The starting design is an 87-residue helical minibinder aimed at a protein listed as dethiobiotin synthetase from Cyanobacteriota. Its second helix and the following loop make most of the contact, supported by the first helix.

Target: MDYPTAYRFLTQQGQADPQDGEALLVRLSRGQPPIPGQITTVLLALKVVYEGLRGAPTLERDLANALYTLARDSRHWFEQGHRQGVDWPPLLGDDLRRISEAVGYIFADRWENIKAPL

Starting design: SKKLEKEIEELVEEFFSLYGAIVVNLDEEKHADIKEKLEKLQAEFEDLILDIDLSYEEIVKEAKKLVKKMEKLLEEFEEELEEEEEN

In silico complex, binder last:
Amino acid sequence: MDYPTAYRFLTQQGQADPQDGEALLVRLSRGQPPIPGQITTVLLALKVVYEGLRGAPTLERDLANALYTLARDSRHWFEQGHRQGVDWPPLLGDDLRRISEAVGYIFADRWENIKAPL
Amino acid sequence: SKKLEKEIEELVEEFFSLYGAIVVNLDEEKHADIKEKLEKLQAEFEDLILDIDLSYEEIVKEAKKLVKKMEKLLEEFEEELEEEEEN
């Protein structure tokens, strides 16, 4: 995955178009688990974007909006589903924390390797 | 390199194809040992993909090992399912 591909993928995921029922945020909003590999693909795209933006003093508003939306809304839907009794996959909470941490690393221009809490 | 990037994407797809093949028949109570192994492998794969200190060559090498471990886990699970059907 190259930077332009990762950029388009993340901006599309951040749009969360209700017509795209397979988008991560749309699935979470409906109490549905991610598609297998969906979280890992998001994480890979975040890493590629970090690498492409290293040392840059700014980032584009469309990307910033997508990153913010992914971090905030994924947590929001996860917590809402939990309150409503949705049976989330055991690792989903940690995966969403990894997304949020990666977004923070992109904004800070400083990546630290994200480890599963085992 | 562009070749290594494509190979990483293919390894992600392969890993999660094997993941899906296990999950489709997984009963979390009956197959708790398989579930635990699966979750550990998923976490290791995600940690690998996110590691900024590894070269793409090193990521490919280690990802291939994890895919092989997934293949063995699927074989183990398939044997367990066959034993359950015989009873």
């Amino acid at each position: 995955m190259d930077y332009p591909t990762a950029y388009r993928f993340l901006t599309q995921q951040g749009q969360a178009d209700p017509q795209d029922g397979e988008a991560l945020l749309v699935r979470l909003s409906r109490g549905q688990p991610p598609i297998p590999g969906q979280i890992t693909t998001v994480l890979l795209a975040l890493k590629v974007v970090y690498e492409g933006l290293r040392g840059a003093p700014t980032l584009e508003r469309d990307l910033a909006n997508a990153l913010y939306t992914l971090a905030r809304d994924s947590r929001h839907w996860f917590e809402q589903g939990h309150r409503q009794g949705v049976d989330w996959p055991p690792l989903l909470g940690d995966d969403l924390r990894r997304i949020s941490e990666a977004v923070g690393y992109i904004f800070a221009d400083r990546w630290e390797n994200i480890k599963a809490p085992l | 390199s562009k070749k290594l990037e494509k190979e990483i994407e293919e390894l992600v797809e392969e890993f999660f194809s094997l993941y899906g093949a296990i999950v489709v028949n997984l009963d979390e109570e009956k197959h708790a040992d398989i579930k635990e192994k699966l979750e550990k492998l998923q976490a290791e794969f995600e940690d690998l993909i996110l590691d900024i200190d590894l070269s793409y060559e090193e990521i490919v090498k280690e990802a291939k090992k994890l895919v092989k471990k997934m293949e063995k886990l699927l074989e183990e699970f398939e044997e367990e399912l066959e034993e359950e059907e015989e009873n």

The binder's L50 and I52 rest against the target's W111, while its E46 and D47 form salt bridges with the target's R98. On the first helix, binder F16 covers the target's P36, G37 and T40. All structures and binding effects described here come from computation, not from laboratory tests. Each variant carries mutations in the binder and is compared with the parent, the best design so far, which is replaced only when a variant improves on it.

For E9→Y/L50→Y versus the parent, the predicted advantage lies heavily with the parent. Originally, binder E9 hydrogen-bonds to the backbone of target M1, and binder L50 nestles against target L43 and W111. The variant cannot be placed reliably, perhaps because tyrosine is too bulky for the leucine's site.

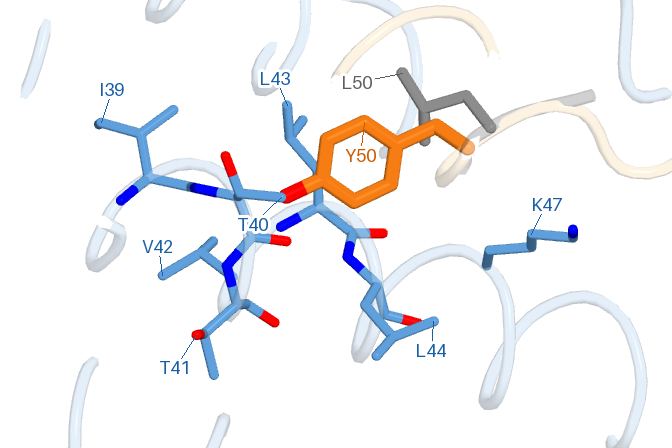
L50→Y laid onto the parent's pose near target L43, L44 and K47, with the old side chain gray, the new one orange and target residues blue. Each close-up shows one of several predicted models, with close polar atoms joined by dashes; some don't hold up in repeat predictions, and the text doesn't count them.

The E46→A/D47→N variant is predicted to be a worse binder than the parent. Both salt bridges to target R98 disappear, although the asparagine still hydrogen-bonds to it. Alanine also gives up the hydrogen bond to target T40, so this polar patch is probably left short of partners.

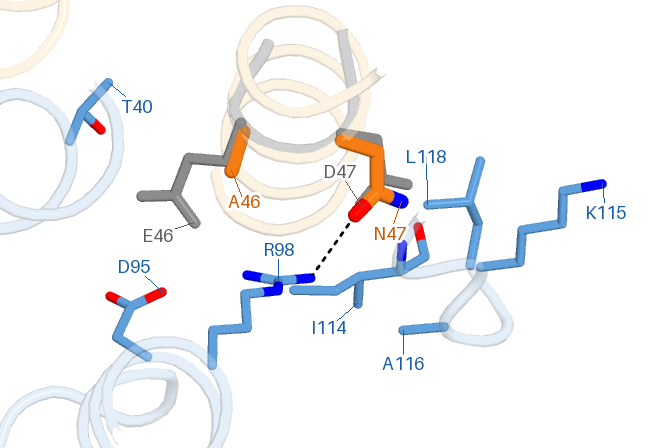
E46→A/D47→N with target T40, D95 and R98.

The modeled complex suggests that F16→Q/I52→L greatly loosens binding. Glutamine trades the ring's contacts for hydrogen bonds to target G37 and T40, and binder Y19 loses touch with target P36. Leucine keeps all the isoleucine's partners. A polar group may be unwelcome at position 16, but the contacts do not settle which mutation is costly.

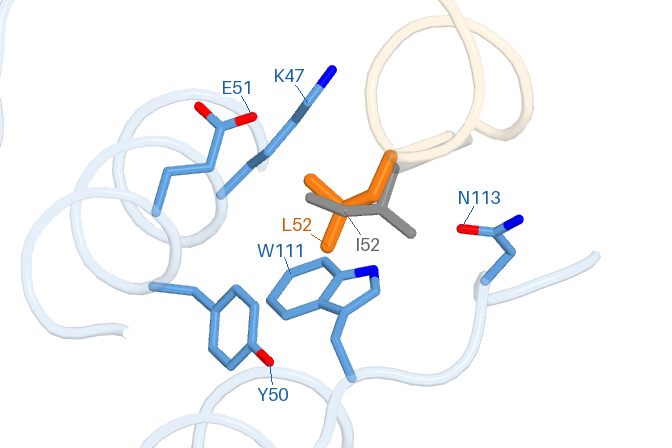
I52→L among target K47, Y50, E51, W111 and N113.

With D47→Q/L50→W, the binder is expected to hold the target far less avidly. No dependable binding arrangement emerges. Glutamine lacks the charge that pairs with target R98, and tryptophan may overfill the space beside target L43.

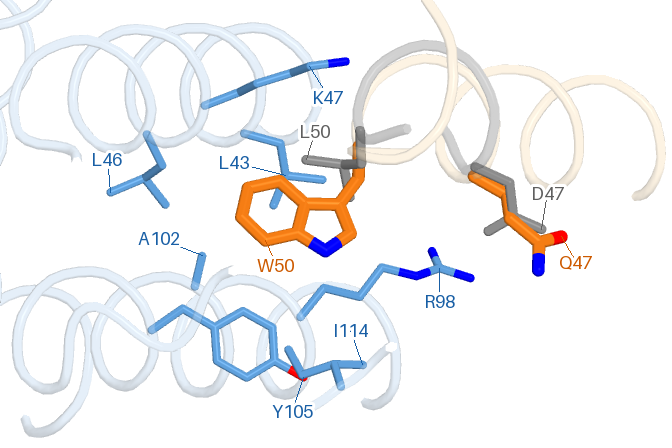
D47→Q/L50→W near target L43, K47, R98 and I114.

Once L38→Y/E46→Q is introduced, predicted binding becomes tighter, and this variant becomes the parent. Neither leucine nor tyrosine at position 38 makes a steady contact here. The old glutamate pairs with target R98 but also lies near the negatively charged target D95. Glutamine hydrogen-bonds to target T40 and R98 and leans against target L43, plausibly keeping useful polar contacts while removing the repulsion.

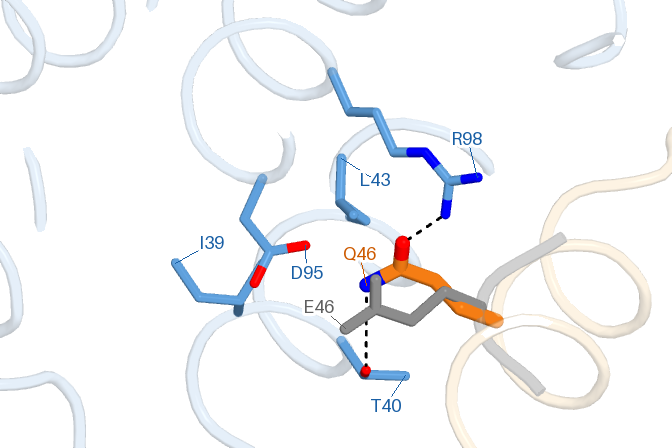
E46→Q with target T40, L43, D95 and R98.

Between D47→E/L50→H and the parent, the prediction strongly favors the parent. The variant finds no convincing fit, even though position 47 stays acidic. Glutamate's extra length may misplace the charge facing target R98, or polar histidine may be a poor substitute for leucine against target L43 and W111.

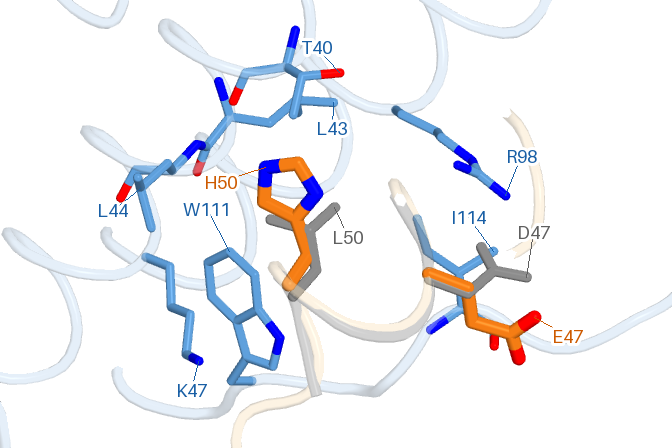
D47→E/L50→H laid onto the parent's pose near target L43, R98 and W111.

The V12→I/Q42→H variant is computed to be a better binder and takes over as the parent. Both old side chains only graze the target. The larger isoleucine reaches target T40, while histidine lies against target L91 and hydrogen-bonds to target D95. Either gain could outweigh the hydrogen bonds lost elsewhere, including that from binder Q46 to target R98.

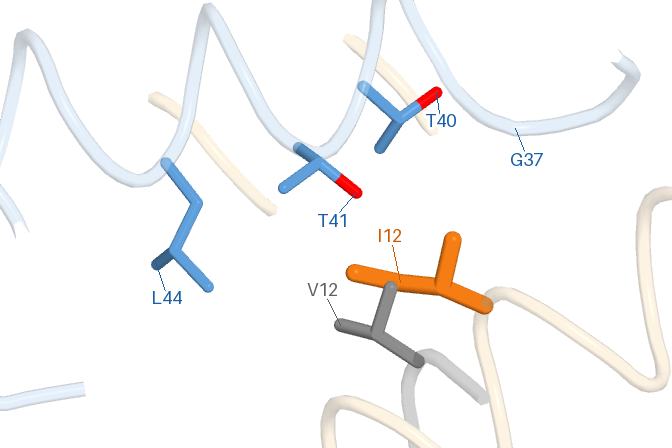
V12→I beside target G37, T40, T41 and L44.

Modeling suggests that Y38→M/E39→R loosens binding. Arginine keeps the glutamate's contact with target L91 and adds a hydrogen bond to the backbone of target P117. Methionine, however, loses the tyrosine's light touch on target P90 and L91, and binder F45 slips from target T40. Losing the ring may be the cost, though the evidence is thin.

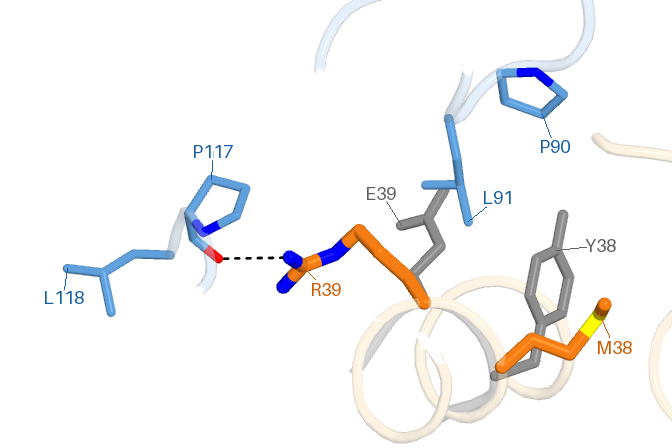
Y38→M/E39→R near target P90, L91 and P117.

With F16→M/L50→Y, the binder may well bind much less avidly. The parent's contacts from F16 to target P36 and from L50 to target L43, R98 and W111 give way to an uncertain placement. The same happens in the earlier variant with tyrosine at position 50, which casts suspicion on that mutation.

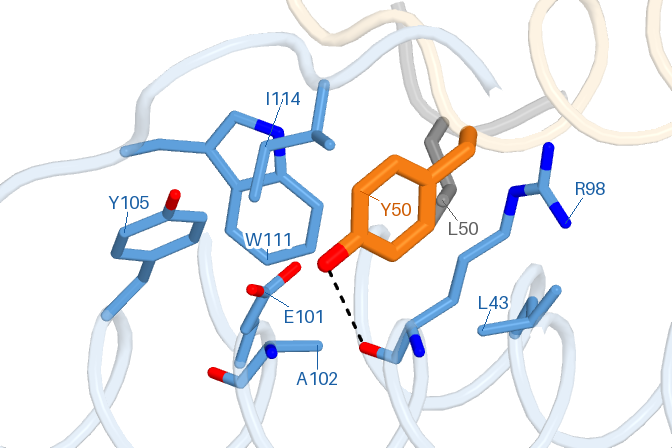
L50→Y among target L43, R98, Y105 and W111.

Introducing E9→V/E28→L makes a much weaker binder in the prediction. The two glutamates merely brush target M1 and P90; valine brushes target L44, and leucine finds no steady partner. Binder F45, Q46 and L50 each lose some packing, but the local contacts do not explain so large a decline.

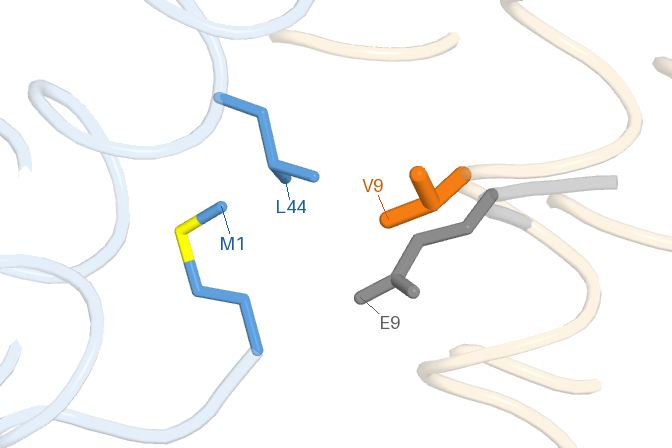
E9→V with target M1 and L44.

For F16→A/E39→R against the parent, the predicted advantage goes to the variant, which is carried forward. Alanine retains only target P36 among the ring's partners, and arginine touches target L91 as glutamate does. Binder I12 now reaches target G37 and binder V23 reaches target P90, so a small residue may let the first helix settle closer. Since E39→R also appears in a less successful pair, its own contribution remains uncertain.

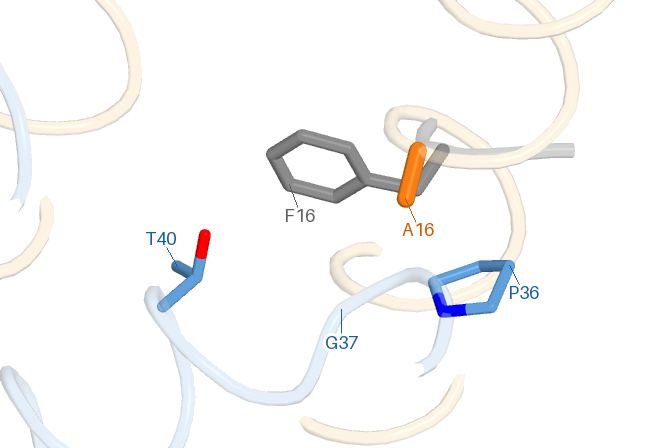
F16→A beside target P36, G37 and T40.

The L26→I/A43→F variant is predicted to bind about as well as the parent, which is retained. Position 26 makes no steady contact either way. Phenylalanine spreads across target L91, D94 and R98, where alanine hardly meets the target, but binder Q46 loses target T40 and binder L50 loses target R98. Gains and losses apparently cancel.

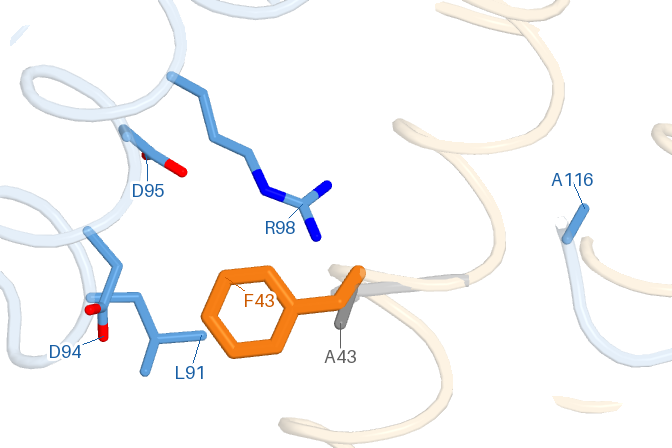
A43→F with target L91, D94, D95 and R98.

The modeled complex indicates that I49→L/Y56→A weakens binding. Leucine keeps the backbone hydrogen bond to target K47 but loses the isoleucine's packing against target T40 and L44, suggesting that the branching of the side chain matters. Alanine also forfeits the tyrosine's hydrogen bond to the backbone of target M1.

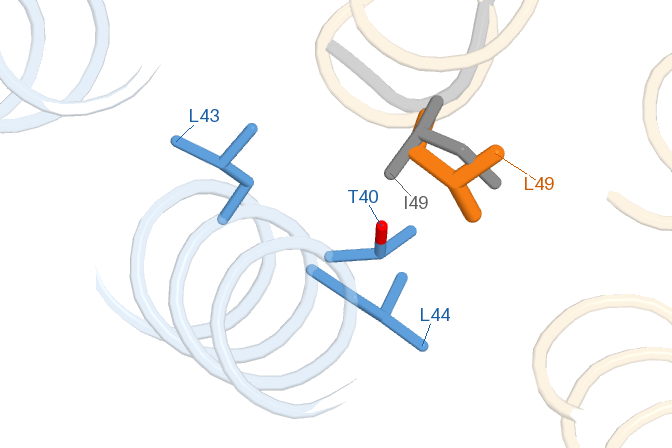
I49→L near target T40, L43 and L44.

With Y19→I/Q46→K, binding is expected to be far less avid. Isoleucine loses the tyrosine's contact with target L91. Lysine forms a salt bridge with target D95, but abandons the hydrogen bond to target T40 and brings positive charge near target R98. A site flanked by opposite charges may be best served by a neutral amide.

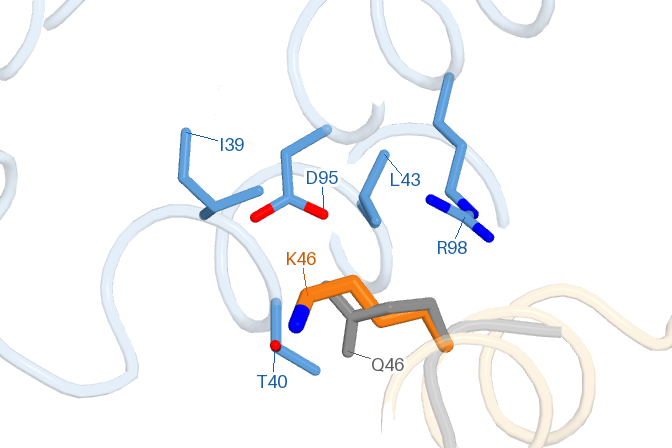
Q46→K with target T40, D95 and R98.

Once D47→Q/L50→D is introduced, the binder is predicted to become much weaker, and its position on the target is unresolved. The pair removes the charge facing target R98 and puts a carboxylate where leucine meets target L43, W111 and I114. Burying a charge among such nonpolar groups is probably expensive.

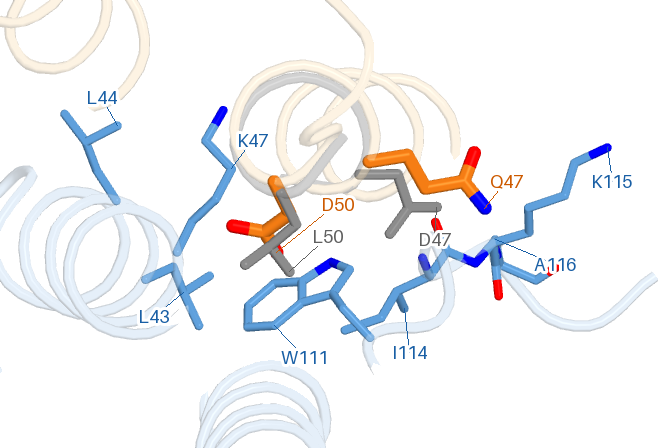
D47→Q/L50→D laid onto the parent's pose near target L43, W111 and I114.

Comparing E5→K/Y56→K with the parent, the computed advantage stays with the parent. Both original residues hydrogen-bond to the backbone of target M1, and neither lysine does. Binder E9 picks up such a bond but apparently cannot compensate, and binder I12, V23 and Q46 each lose a packing partner.

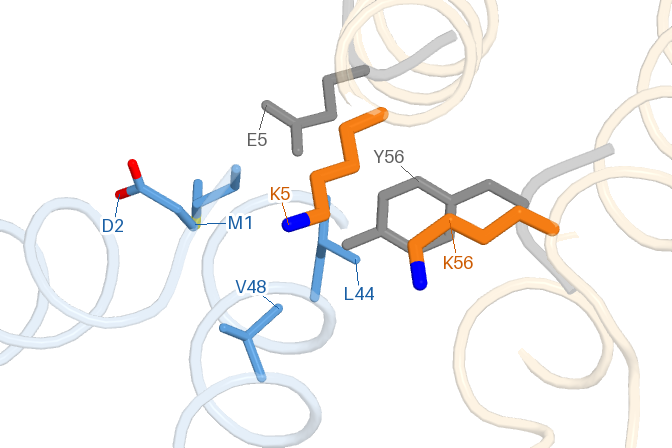
E5→K/Y56→K with target M1, D2, L44 and V48.

The Y38→V/I49→K variant is modeled as a far worse binder, with no trustworthy docking position. In the parent, Y38 rests against target L91, and I49 against target T40 and L44. Valine may be too short for the first contact, while a charged lysine probably suits the largely nonpolar second site poorly.

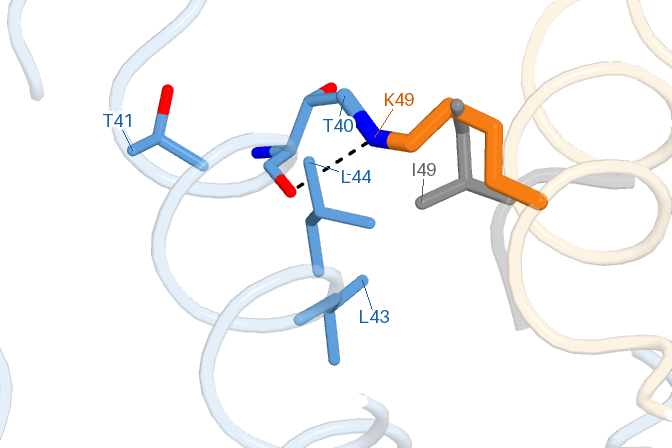
I49→K near target T40, T41, L43 and L44.

Modeling suggests that Y38→F/D53→S leaves binding essentially unchanged, so the parent stays. Phenylalanine preserves the contact with target L91, implying that the hydroxyl is dispensable. Serine loses the aspartate's hydrogen bond to target N113, and binder D51 loses its backbone bond to target K47, with little apparent cost.

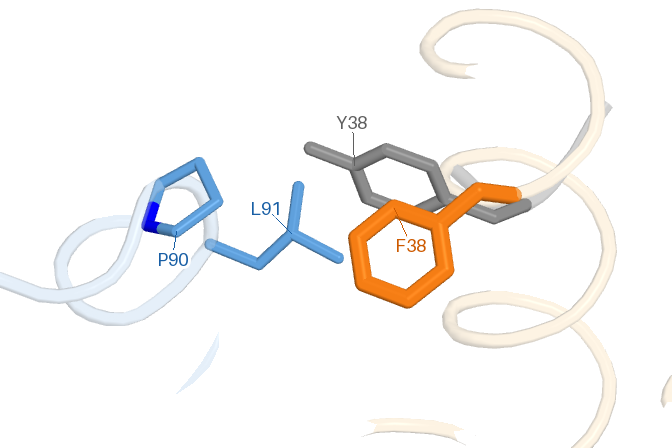
Y38→F beside target P90 and L91.

The best design overall carries V12→I/F16→A/L38→Y/E39→R/Q42→H/E46→Q. It is predicted to bind far better than the starting design, through a confidently modeled interface.

Final design: SKKLEKEIEELIEEFASLYGAIVVNLDEEKHADIKEKYRKLHAEFQDLILDIDLSYEEIVKEAKKLVKKMEKLLEEFEEELEEEEEN

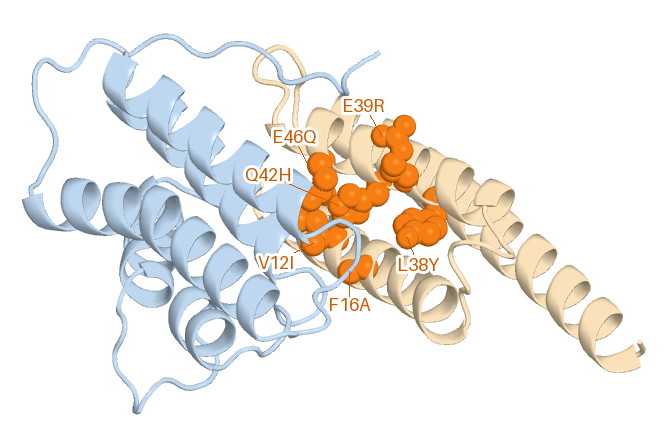
The whole final complex, with the target pale blue, the binder pale orange and the side chains that differ from the start as orange spheres.

Because the mutations come in pairs, the preferences at single positions are inferences. The predictions favor a core of branched aliphatic side chains on the binder: I49 against target T40 and L44, L50 against target L43, W111 and I114, and I52 against target K47, Y50 and W111. Beside this core, they favor binder D47 paired with target R98, a neutral glutamine at binder position 46 between target T40, D95 and R98, and binder H42 hydrogen-bonding to target D95. Toward the edges, they favor isoleucine at binder position 12, a small residue at 16, aromatic rings at 19 and 38 against target L91, and E5 and Y56 bonding to the backbone of target M1. Binder positions 26, 43 and 53 appear more tolerant.

The predictions argue most consistently against aromatic or charged replacements for binder L50. They also discourage lysine at binder positions 46 and 49, replacing binder D47 or E9, and assuming that one branched side chain can stand in for another.